The target is a thioredoxin family protein from Anaerolinea thermolimosa: MNVKILGSGCASCKSMYNDVTRIVARNGWEVEVEYIQDLEKILAYGVMATPVLVVDEKVAMLGRRGSSKIERVLREAIKMQIS

The starting antibody Fv, numbered sequentially along each chain: VH: QVQLQQSGADLVRPGASVKLSCTASGFSFTQAIIHWVKQRPEQGLEWIGRIIASSGDTKYAPKFQDKATLTADTSSNTAYLQLSSLTSEDTAVYYCGRYEHISSWGQGTTLTVSS VL: DIVMTQSQKLMSTSVGDRVSITCKASQILLGSVAWYQQKPGQSPKPLIYLATKRYTGVPDRFTGSGSGTDFTLTINNVQSDDLADYFCLQYQSVLRTFGAGTKLELK

Folding the sequences together gives this model.
Amino acid sequence: MNVKILGSGCASCKSMYNDVTRIVARNGWEVEVEYIQDLEKILAYGVMATPVLVVDEKVAMLGRRGSSKIERVLREAIKMQIS
Amino acid sequence: QVQLQQSGADLVRPGASVKLSCTASGFSFTQAIIHWVKQRPEQGLEWIGRIIASSGDTKYAPKFQDKATLTADTSSNTAYLQLSSLTSEDTAVYYCGRYEHISSWGQGTTLTVSS
Amino acid sequence: DIVMTQSQKLMSTSVGDRVSITCKASQILLGSVAWYQQKPGQSPKPLIYLATKRYTGVPDRFTGSGSGTDFTLTINNVQSDDLADYFCLQYQSVLRTFGAGTKLELK
């Protein structure tokens, strides 16, 4: 599973990245995490604002949410990958 | 018990190709992301690339784009590193590794390229 | 590519000393830095991930620190078993890059 954080370098963008990396490590999940700051790459996802959480090339979250919400989104994506 | 078991040492001639294997046990290979790392004698570690086992999606370091080919066989839980057009600079130990921070390592495969 | 620079290739120390091994990134990182120990003839052994977090079984005399571009592995109360090569890794980018390594030896 590949996870991207699309971020402009803002505080909430960095916070989403840090929340994701901590959640992945805490759960022992085998997930690739990228931080994407290149504007052309970000715009290719058709989003108007950052941060954005992208899971396997699909937008999964717009704007920073709480870490429990992020964990639920990632856990559901991992569960669907196993099925 | 989680293990990455690599193929045995190999001696090959310049210009040949070789296929090194990394067999996983004790975990779900379909979720695995397998990294490959080169270490020449008395030198540092060089990341070659990674493969996502479920999709076959690959990424390579630019230096290895035309040297290395990564494949995965989910039916045998095995990742492969193929090296082409071998030269003496390909003489190294090759490791497979797991996780984004490469926390699990195979035992390494010594490849010797000699005329 | 993100370059990881370990400026000291060789460090000499004594048992009981405190040693700091540094790694400098060519750009600001958000903390996805790992450290490894490698002894001759062995695979790298993971020590630290997320710049500061120890793997299970790693003694607490090993500490990781740093942010931005500057990252440090500190070994307190060096033991003879700690004499090895040490490498940093950045994994913020899909294209992983290692530092060139720092060899720790006895005076």
């Amino acid at each position: 599973m590949n996870v991207k954080i699309l971020g402009s370098g803002c505080a909430s963008c960095k916070s989403m990245y840090n929340d994701v990396t901590r959640i992945v490590a805490r759960n022992g999940w085998e997930v690739e995490v990228e931080y994407i700051q290149d504007l052309e790459k970000i715009l290719a996802y058709g989003v108007m604002a950052t941060p954005v959480l992208v899971v396997d090339e699909k937008v999964a979250m717009l704007g920073r949410r709480g870490s429990s919400k992020i964990e639920r989104v990632l856990r559901e994506a991992i569960k669907m990958q196993i099925s | 018990q989680v293990q990455l078991q690599q193929s045995g040492a190999d001696l090959v001639r310049p210009g040949a190709s070789v296929k090194l294997s990394c067999t996983a046990s004790g975990f779900s290979f379909t979720q695995a992301i397998i990294h490959w790392v080169k270490q020449r004698p008395e030198q540092g570690l060089e990341w070659i690339g990674r493969i996502i086992a479920s999709s076959g999606d690959t990424k390579y370091a630019p230096k290895f784009q035309d040297k290395a080919t990564l494949t995965a066989d989910t039916s045998s839980n095995t990742a492969y590193l193929q090296l082409s057009s071998l030269t003496s600079e390909d003489t190294a130990v090759y490791y497979c590794g797991r996780y984004e921070h490469i926390s699990s390592w195979g035992q390494g495969t010594t490849l010797t390229v000699s005329s | 590519d993100i370059v990881m620079t370990q400026s000291q290739k060789l460090m000499s120390t004594s048992v009981g000393d405190r040693v700091s091994i540094t790694c400098k990134a060519s750009q600001i990182l958000l903390g996805s830095v790992a450290w490894y120990q490698q002894k001759p003839g062995q695979s790298p052994k993971p020590l630290i991930y997320l710049a500061t977090k120890r793997y299970t079984g790693v003694p607490d005399r090993f500490t990781g620190s740093g942010s931005g571009t500057d990252f440090t592995l500190t070994i307190n109360n060096v033991q003879s078993d700690d004499l090895a090569d040490y490498f940093c890794l950045q994994y913020q980018s899909v294209l992983r890059t290692f530092g060139a390594g720092t060899k720790l030896e006895l005076k």

All structures here are computed, and the effect of each mutation is inferred from those predictions rather than measured.

What happens when the first trial combines heavy Y99L with light G31N and L50V? The design is predicted to bind better and becomes the parent sequence. Light Asn31 adds a hydrogen bond to target Thr21, while the smaller light Val50 only grazes that helix. Heavy Leu99 gives up the tyrosine's contacts with target Trp29 and Glu30, but heavy His101 and Ile102 settle against target Val24, Gly28 and Glu30. No single mutation can take the credit.

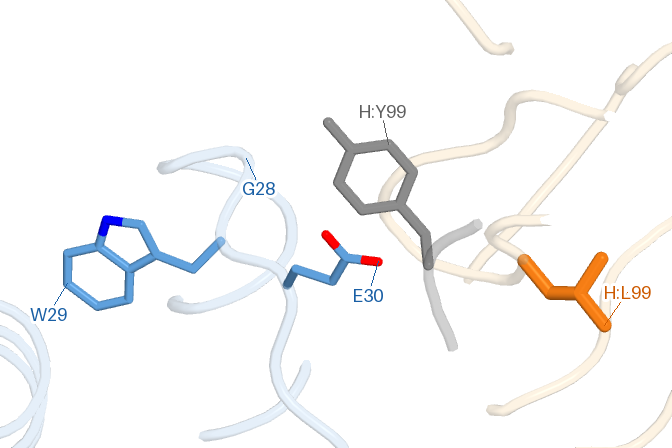
Heavy Y99L near target Gly28, Trp29 and Glu30, with the old side chain gray, the new one orange and target residues blue. In every panel, a dashed line is a polar contact in that particular model; the discussion ignores those that don't recur across predictions.

How does heavy I102S fare alongside light Y49W and V94N? It comes out far behind in the prediction. Light Asn94 gains hydrogen bonds to target Glu34, and light Trp49 still rests on target Ala25. However, heavy Ser102 loses most of the isoleucine's packing on target Gly28 and Glu30, which may outweigh the new bonds.

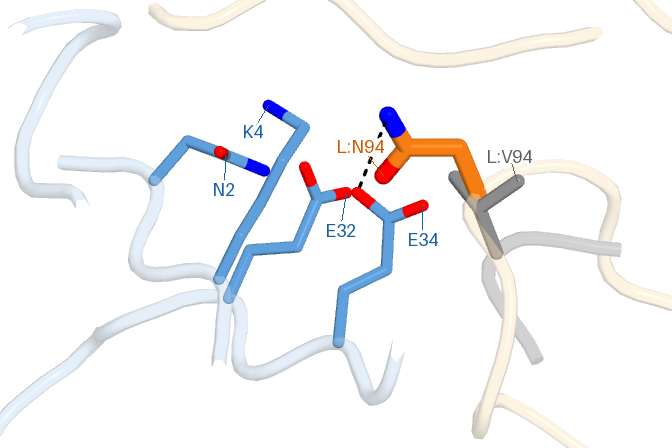
Light V94N near target Glu32 and Glu34.

What do heavy Q31L and light K53M do? Their predicted effect is positive, and both join the parent sequence. Heavy residue 31, in CDR-H1, shifts from target Ile82 to Gln81, and light Met53 packs on target Ala25, which lysine only brushed. Nonpolar side chains may suit these helical surfaces. Heavy His101 also gains a hydrogen bond to the backbone of target Val31.

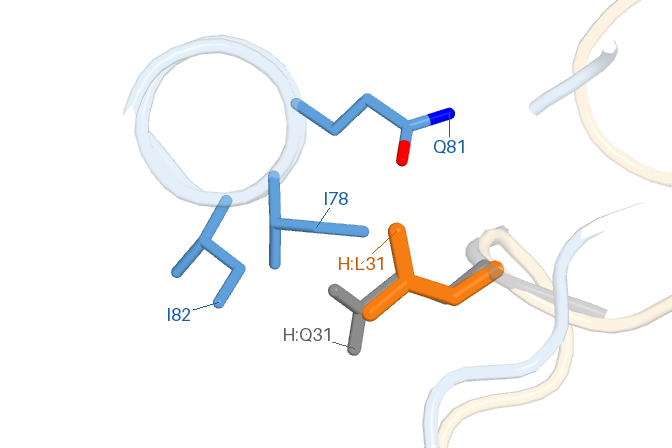
Heavy Q31L near target Ile78, Gln81 and Ile82.

Next, what about heavy H101N with light V50A and V94P? This variant is predicted to bind worse. Heavy Asn101 bonds to the backbone of target Trp29 but lacks the histidine ring's packing on target Val24 and Ala25, and light Ala50 loses touch altogether. Light Pro94 adds contact with target Ile36, yet like charges now meet, including heavy Glu100 and target Glu32. Lost packing and repulsion could both contribute.

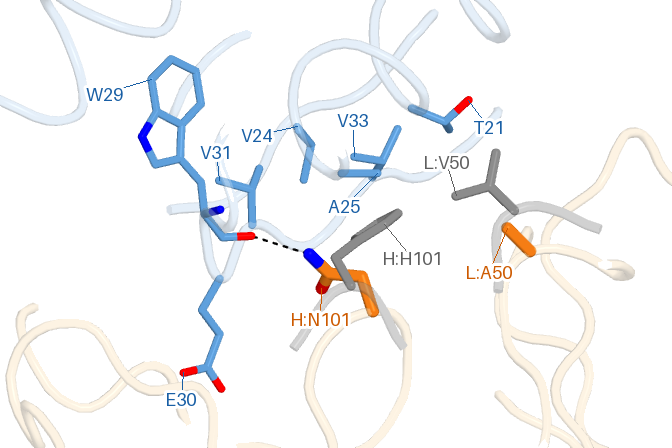
Heavy H101N and light V50A near target Thr21, Val24, Ala25 and Trp29.

How does the complex respond to light L30F and N31K in CDR-L1? The pair is predicted to destabilize it greatly. Light Phe30 covers target Lys14, Tyr17 and Tyr35, as leucine did. Light Lys31 forfeits the parent's hydrogen bonds to target Asn18 and Thr21, making it the likelier cause.

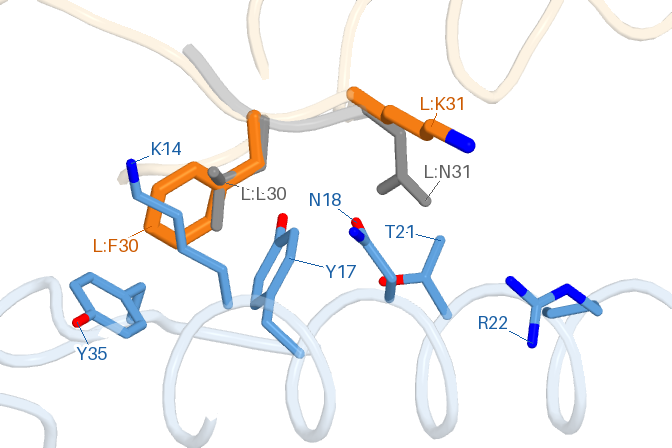
Light L30F and N31K near target Lys14, Tyr17, Asn18 and Thr21.

What follows from heavy L31F and I33D? Predicted binding is much worse. Heavy Phe31 reaches both target Gln81 and Ile82. Heavy Asp33, though, puts a negative charge beside target Glu30 and Glu32, where isoleucine packed along the strand, so repulsion is a plausible explanation.

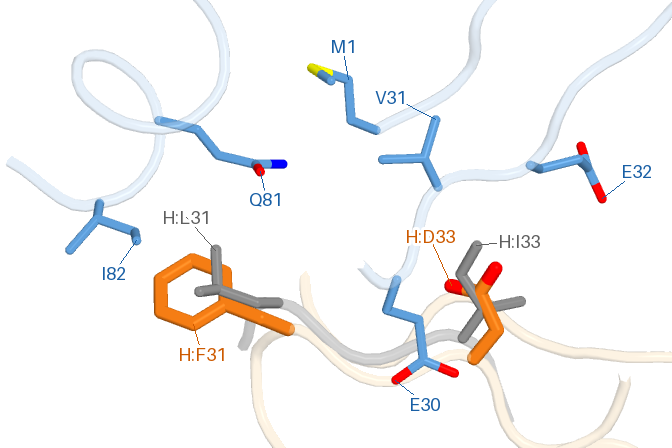
Heavy I33D and L31F near target Glu30, Glu32, Gln81 and Ile82.

Suppose heavy L31P comes with light L30F and N31Y: how does it compare? It falls far behind in the prediction. Light Phe30 keeps the leucine's partners, but heavy Pro31 makes only glancing contact. Light Tyr31 leans on target Asn18 without the asparagine's hydrogen bonds, again suggesting that a small polar residue fits there best.

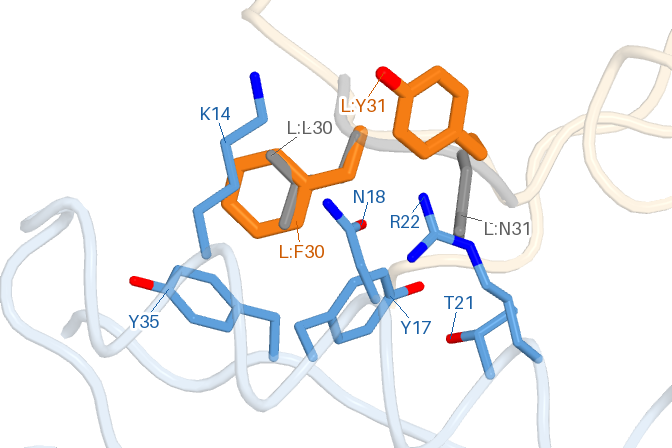
Light L30F and N31Y near target Tyr17, Asn18, Thr21 and Tyr35.

What is the effect of heavy L31Y and I33L? Predicted binding is about unchanged, and the parent sequence stays. Heavy Tyr31 adds a hydrogen bond to the backbone of target Gln81 and packs on target Ile82. Heavy Leu33 still lies against target Glu30 and Glu32 but loses a backbone hydrogen bond and contact with target Val31. The changes may cancel, or each may matter little.

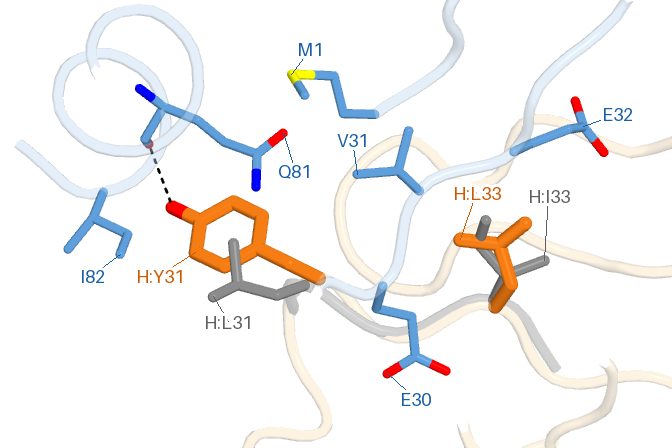
Heavy I33L and L31Y near target Glu30, Val31, Glu32 and Gln81.

Where does heavy R98K with light S32D and Y91E land? The predicted effect is strongly negative. Heavy Lys98 keeps the salt bridge to target Glu30 without the arginine's packing. Light Asp32 still bonds to target Tyr17, light Glu91 makes little contact, and light Asn31 loses its bond to target Thr21. Adding acids against an already acidic face may be costly.

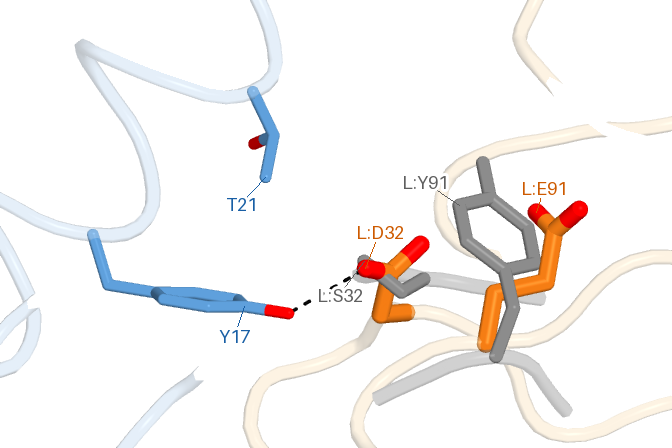
Light S32D and Y91E near target Tyr17 and Thr21.

What does pairing light L30F with V50N do? It is predicted to stabilize the complex, and both mutations enter the parent sequence. Light Phe30 has the same partners as leucine, and light Asn50 only skims target Thr21 and Ala25, so their own contacts explain little. Nearby, light Ser32 and Gln92 now pack on target Tyr17, which may help. The earlier setbacks with L30F probably came from the accompanying mutations.

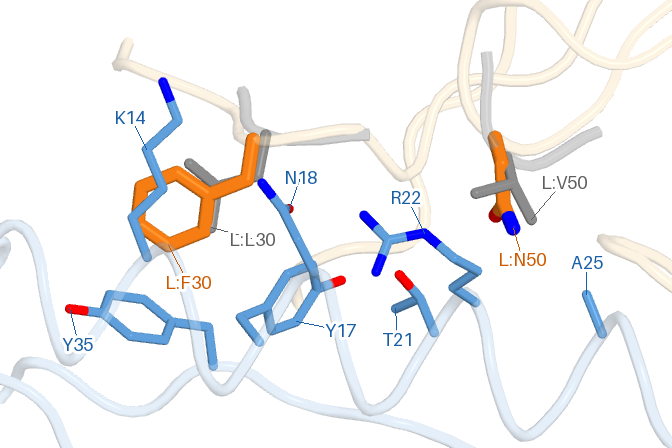
Light L30F and V50N near target Tyr17, Thr21, Ala25 and Tyr35.

How do heavy I33H and light F30Y and Y49R perform together? They come out behind in the prediction. Each adds a hydrogen bond: heavy His33 to the backbone of target Met1, light Tyr30 to target Tyr35, and light Arg49 to the backbone of target Ala25. Those bonds may not repay the losses elsewhere, including heavy Arg98 packing on target Glu30 and light Gln92 on target Tyr17.

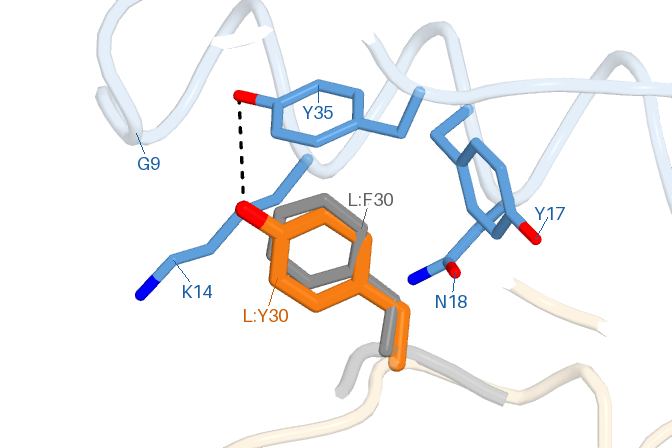
Light F30Y near target Lys14, Tyr17 and Tyr35.

What comes of heavy I102T and light S32R? The variant is predicted to bind worse. Heavy Thr102 loosens the contact with target Gly28 and Glu30. Light Arg32 packs on target Tyr17 and Thr21, but the serine's hydrogen bond disappears, as do those of light Asn31. The long side chain may crowd its neighbor.

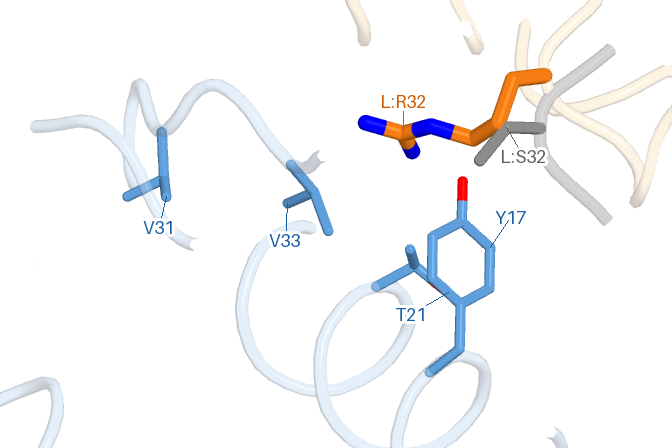
Light S32R near target Tyr17 and Thr21.

What if heavy R98Y accompanies light S32R and N50K? The predicted effect is sharply negative. The binder has no reliable placement, so new contacts cannot be read. Tyrosine cannot replace the salt bridge from heavy Arg98 to target Glu30, a plausible reason this falls further than the previous trial with S32R.

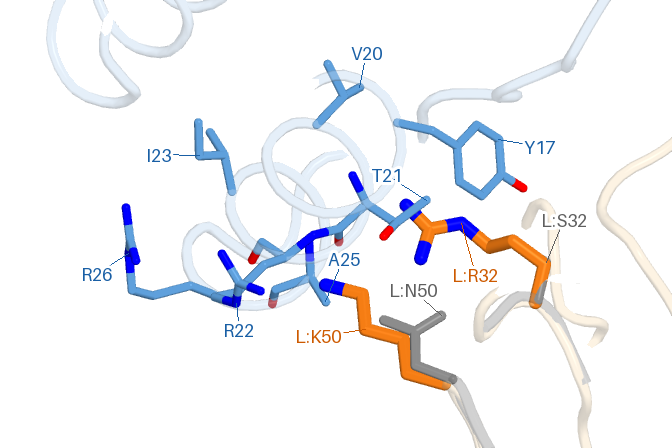
Light S32R and N50K near target Tyr17, Thr21 and Ala25, with the variant overlaid on the parent's pose.

How does the design take heavy R50T and R98P with light R96K? It is predicted to bind far worse, and its position on the target is uncertain. In the parent, heavy Arg50 and light Arg96 pair with target Glu32, and heavy Arg98 with target Glu30. Only the lysine keeps a positive charge, so much of that attraction is presumably gone.

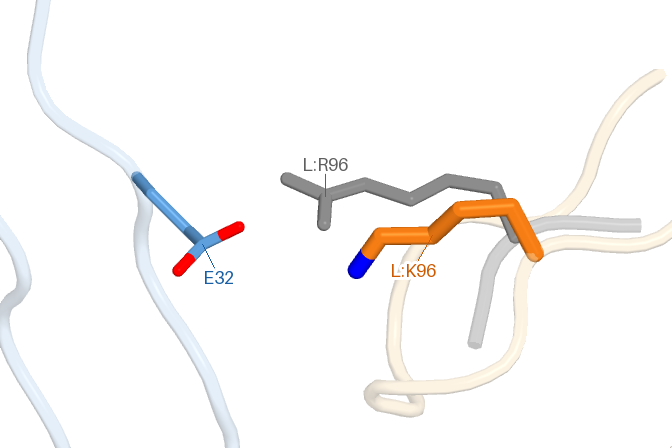
Light R96K near target Glu32, with the variant overlaid on the parent's pose.

What about heavy I33L and R98F? They are predicted to destabilize the complex severely, leaving no dependable binding arrangement. I33L was tolerated alongside heavy L31Y, so suspicion falls on phenylalanine, which offers target Glu30 bulk but no opposite charge.

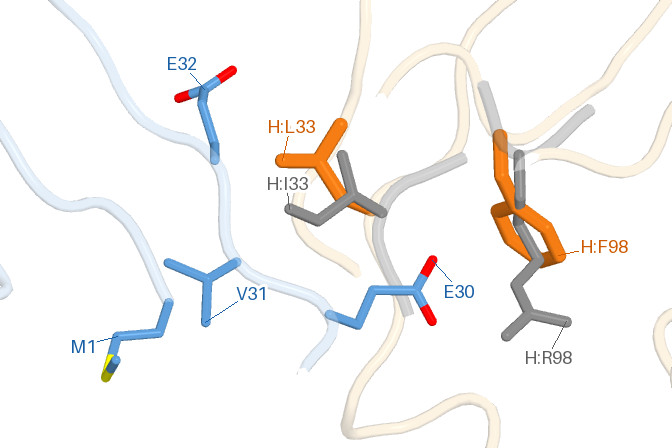
Heavy I33L and R98F near target Glu30 and Glu32, with the variant overlaid on the parent's pose.

How do heavy R98L and light F30L compare with the parent sequence? They come out far behind in the prediction. The binder docks differently, with heavy Leu98 grazing target Met48 and light Leu30 on target Ala11. Earlier parents held the original site with light Leu30, which points to the loss of heavy Arg98.

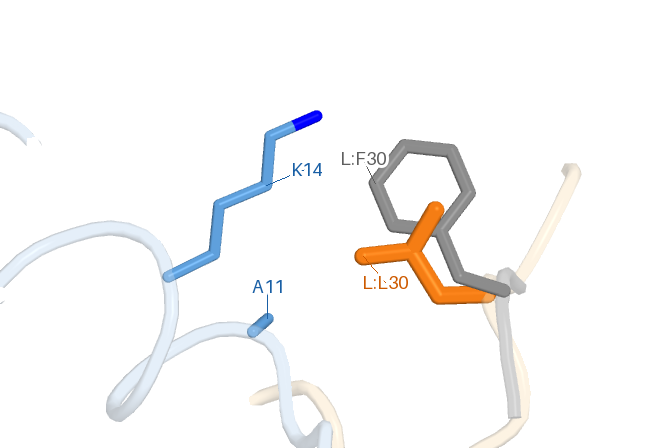
Light F30L near target Ala11 and Lys14, with the old binder overlaid on the new pose.

What results from heavy L31G and I52W with light N31Y? Predicted binding is much worse. Heavy Trp52 gains packing on target Met1 and Glu32, but heavy Gly31 has no side chain to cover target Gln81 and Ile82. Light Tyr31 again trades hydrogen bonds to the helix for packing, and target Tyr17 loses contacts. Either loss could be responsible.

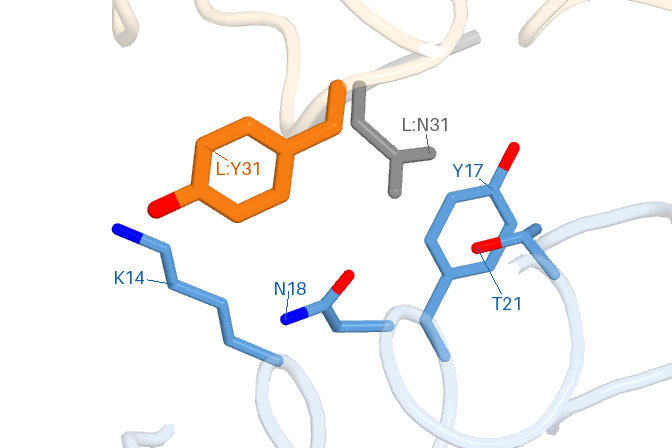
Light N31Y near target Lys14, Asn18 and Thr21.

The best design is the last parent sequence, with heavy Q31L and Y99L and light L30F, G31N, L50N and K53M. It is predicted to bind far better than the start, with a confidently modelled interface: VH: QVQLQQSGADLVRPGASVKLSCTASGFSFTLAIIHWVKQRPEQGLEWIGRIIASSGDTKYAPKFQDKATLTADTSSNTAYLQLSSLTSEDTAVYYCGRLEHISSWGQGTTLTVSS VL: DIVMTQSQKLMSTSVGDRVSITCKASQILFNSVAWYQQKPGQSPKPLIYNATMRYTGVPDRFTGSGSGTDFTLTINNVQSDDLADYFCLQYQSVLRTFGAGTKLELK

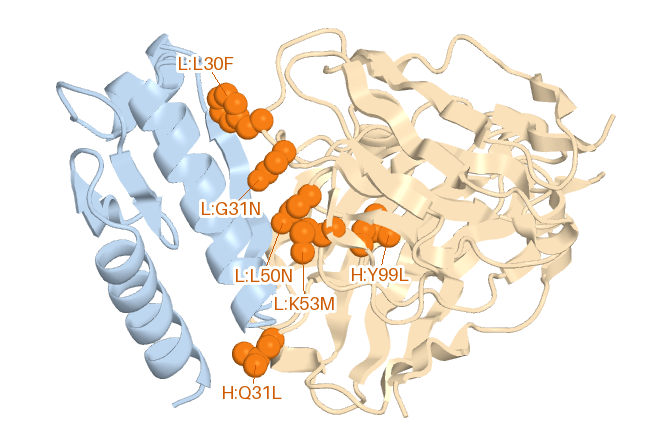
The final complex, with the target pale blue, the binder pale orange and side chains that differ from the start as orange spheres.

For this target, the predictions favor arginines facing its exposed glutamates: heavy Arg98 at target Glu30, and heavy Arg50 and light Arg96 at target Glu32. They favor small polar residues along its helix, with light Asn31 bonding to target Asn18 and Thr21, and light Ser32 to target Tyr17. Packing completes the interface: light Phe30 over target Lys14, Tyr17 and Tyr35, heavy Ile33 along the strand, heavy His101 and Ile102 from target Val24 to Glu30, and a sizeable side chain such as leucine at heavy 31 against target Gln81 and Ile82.

Since mutations came in groups, these assignments are inferences. The predictions disfavor replacing heavy Arg98, placing acids near the target's glutamates, enlarging light 31 or 32, and shrinking heavy 31, 101 or 102. They give little reason to accept a new hydrogen bond at the cost of existing packing.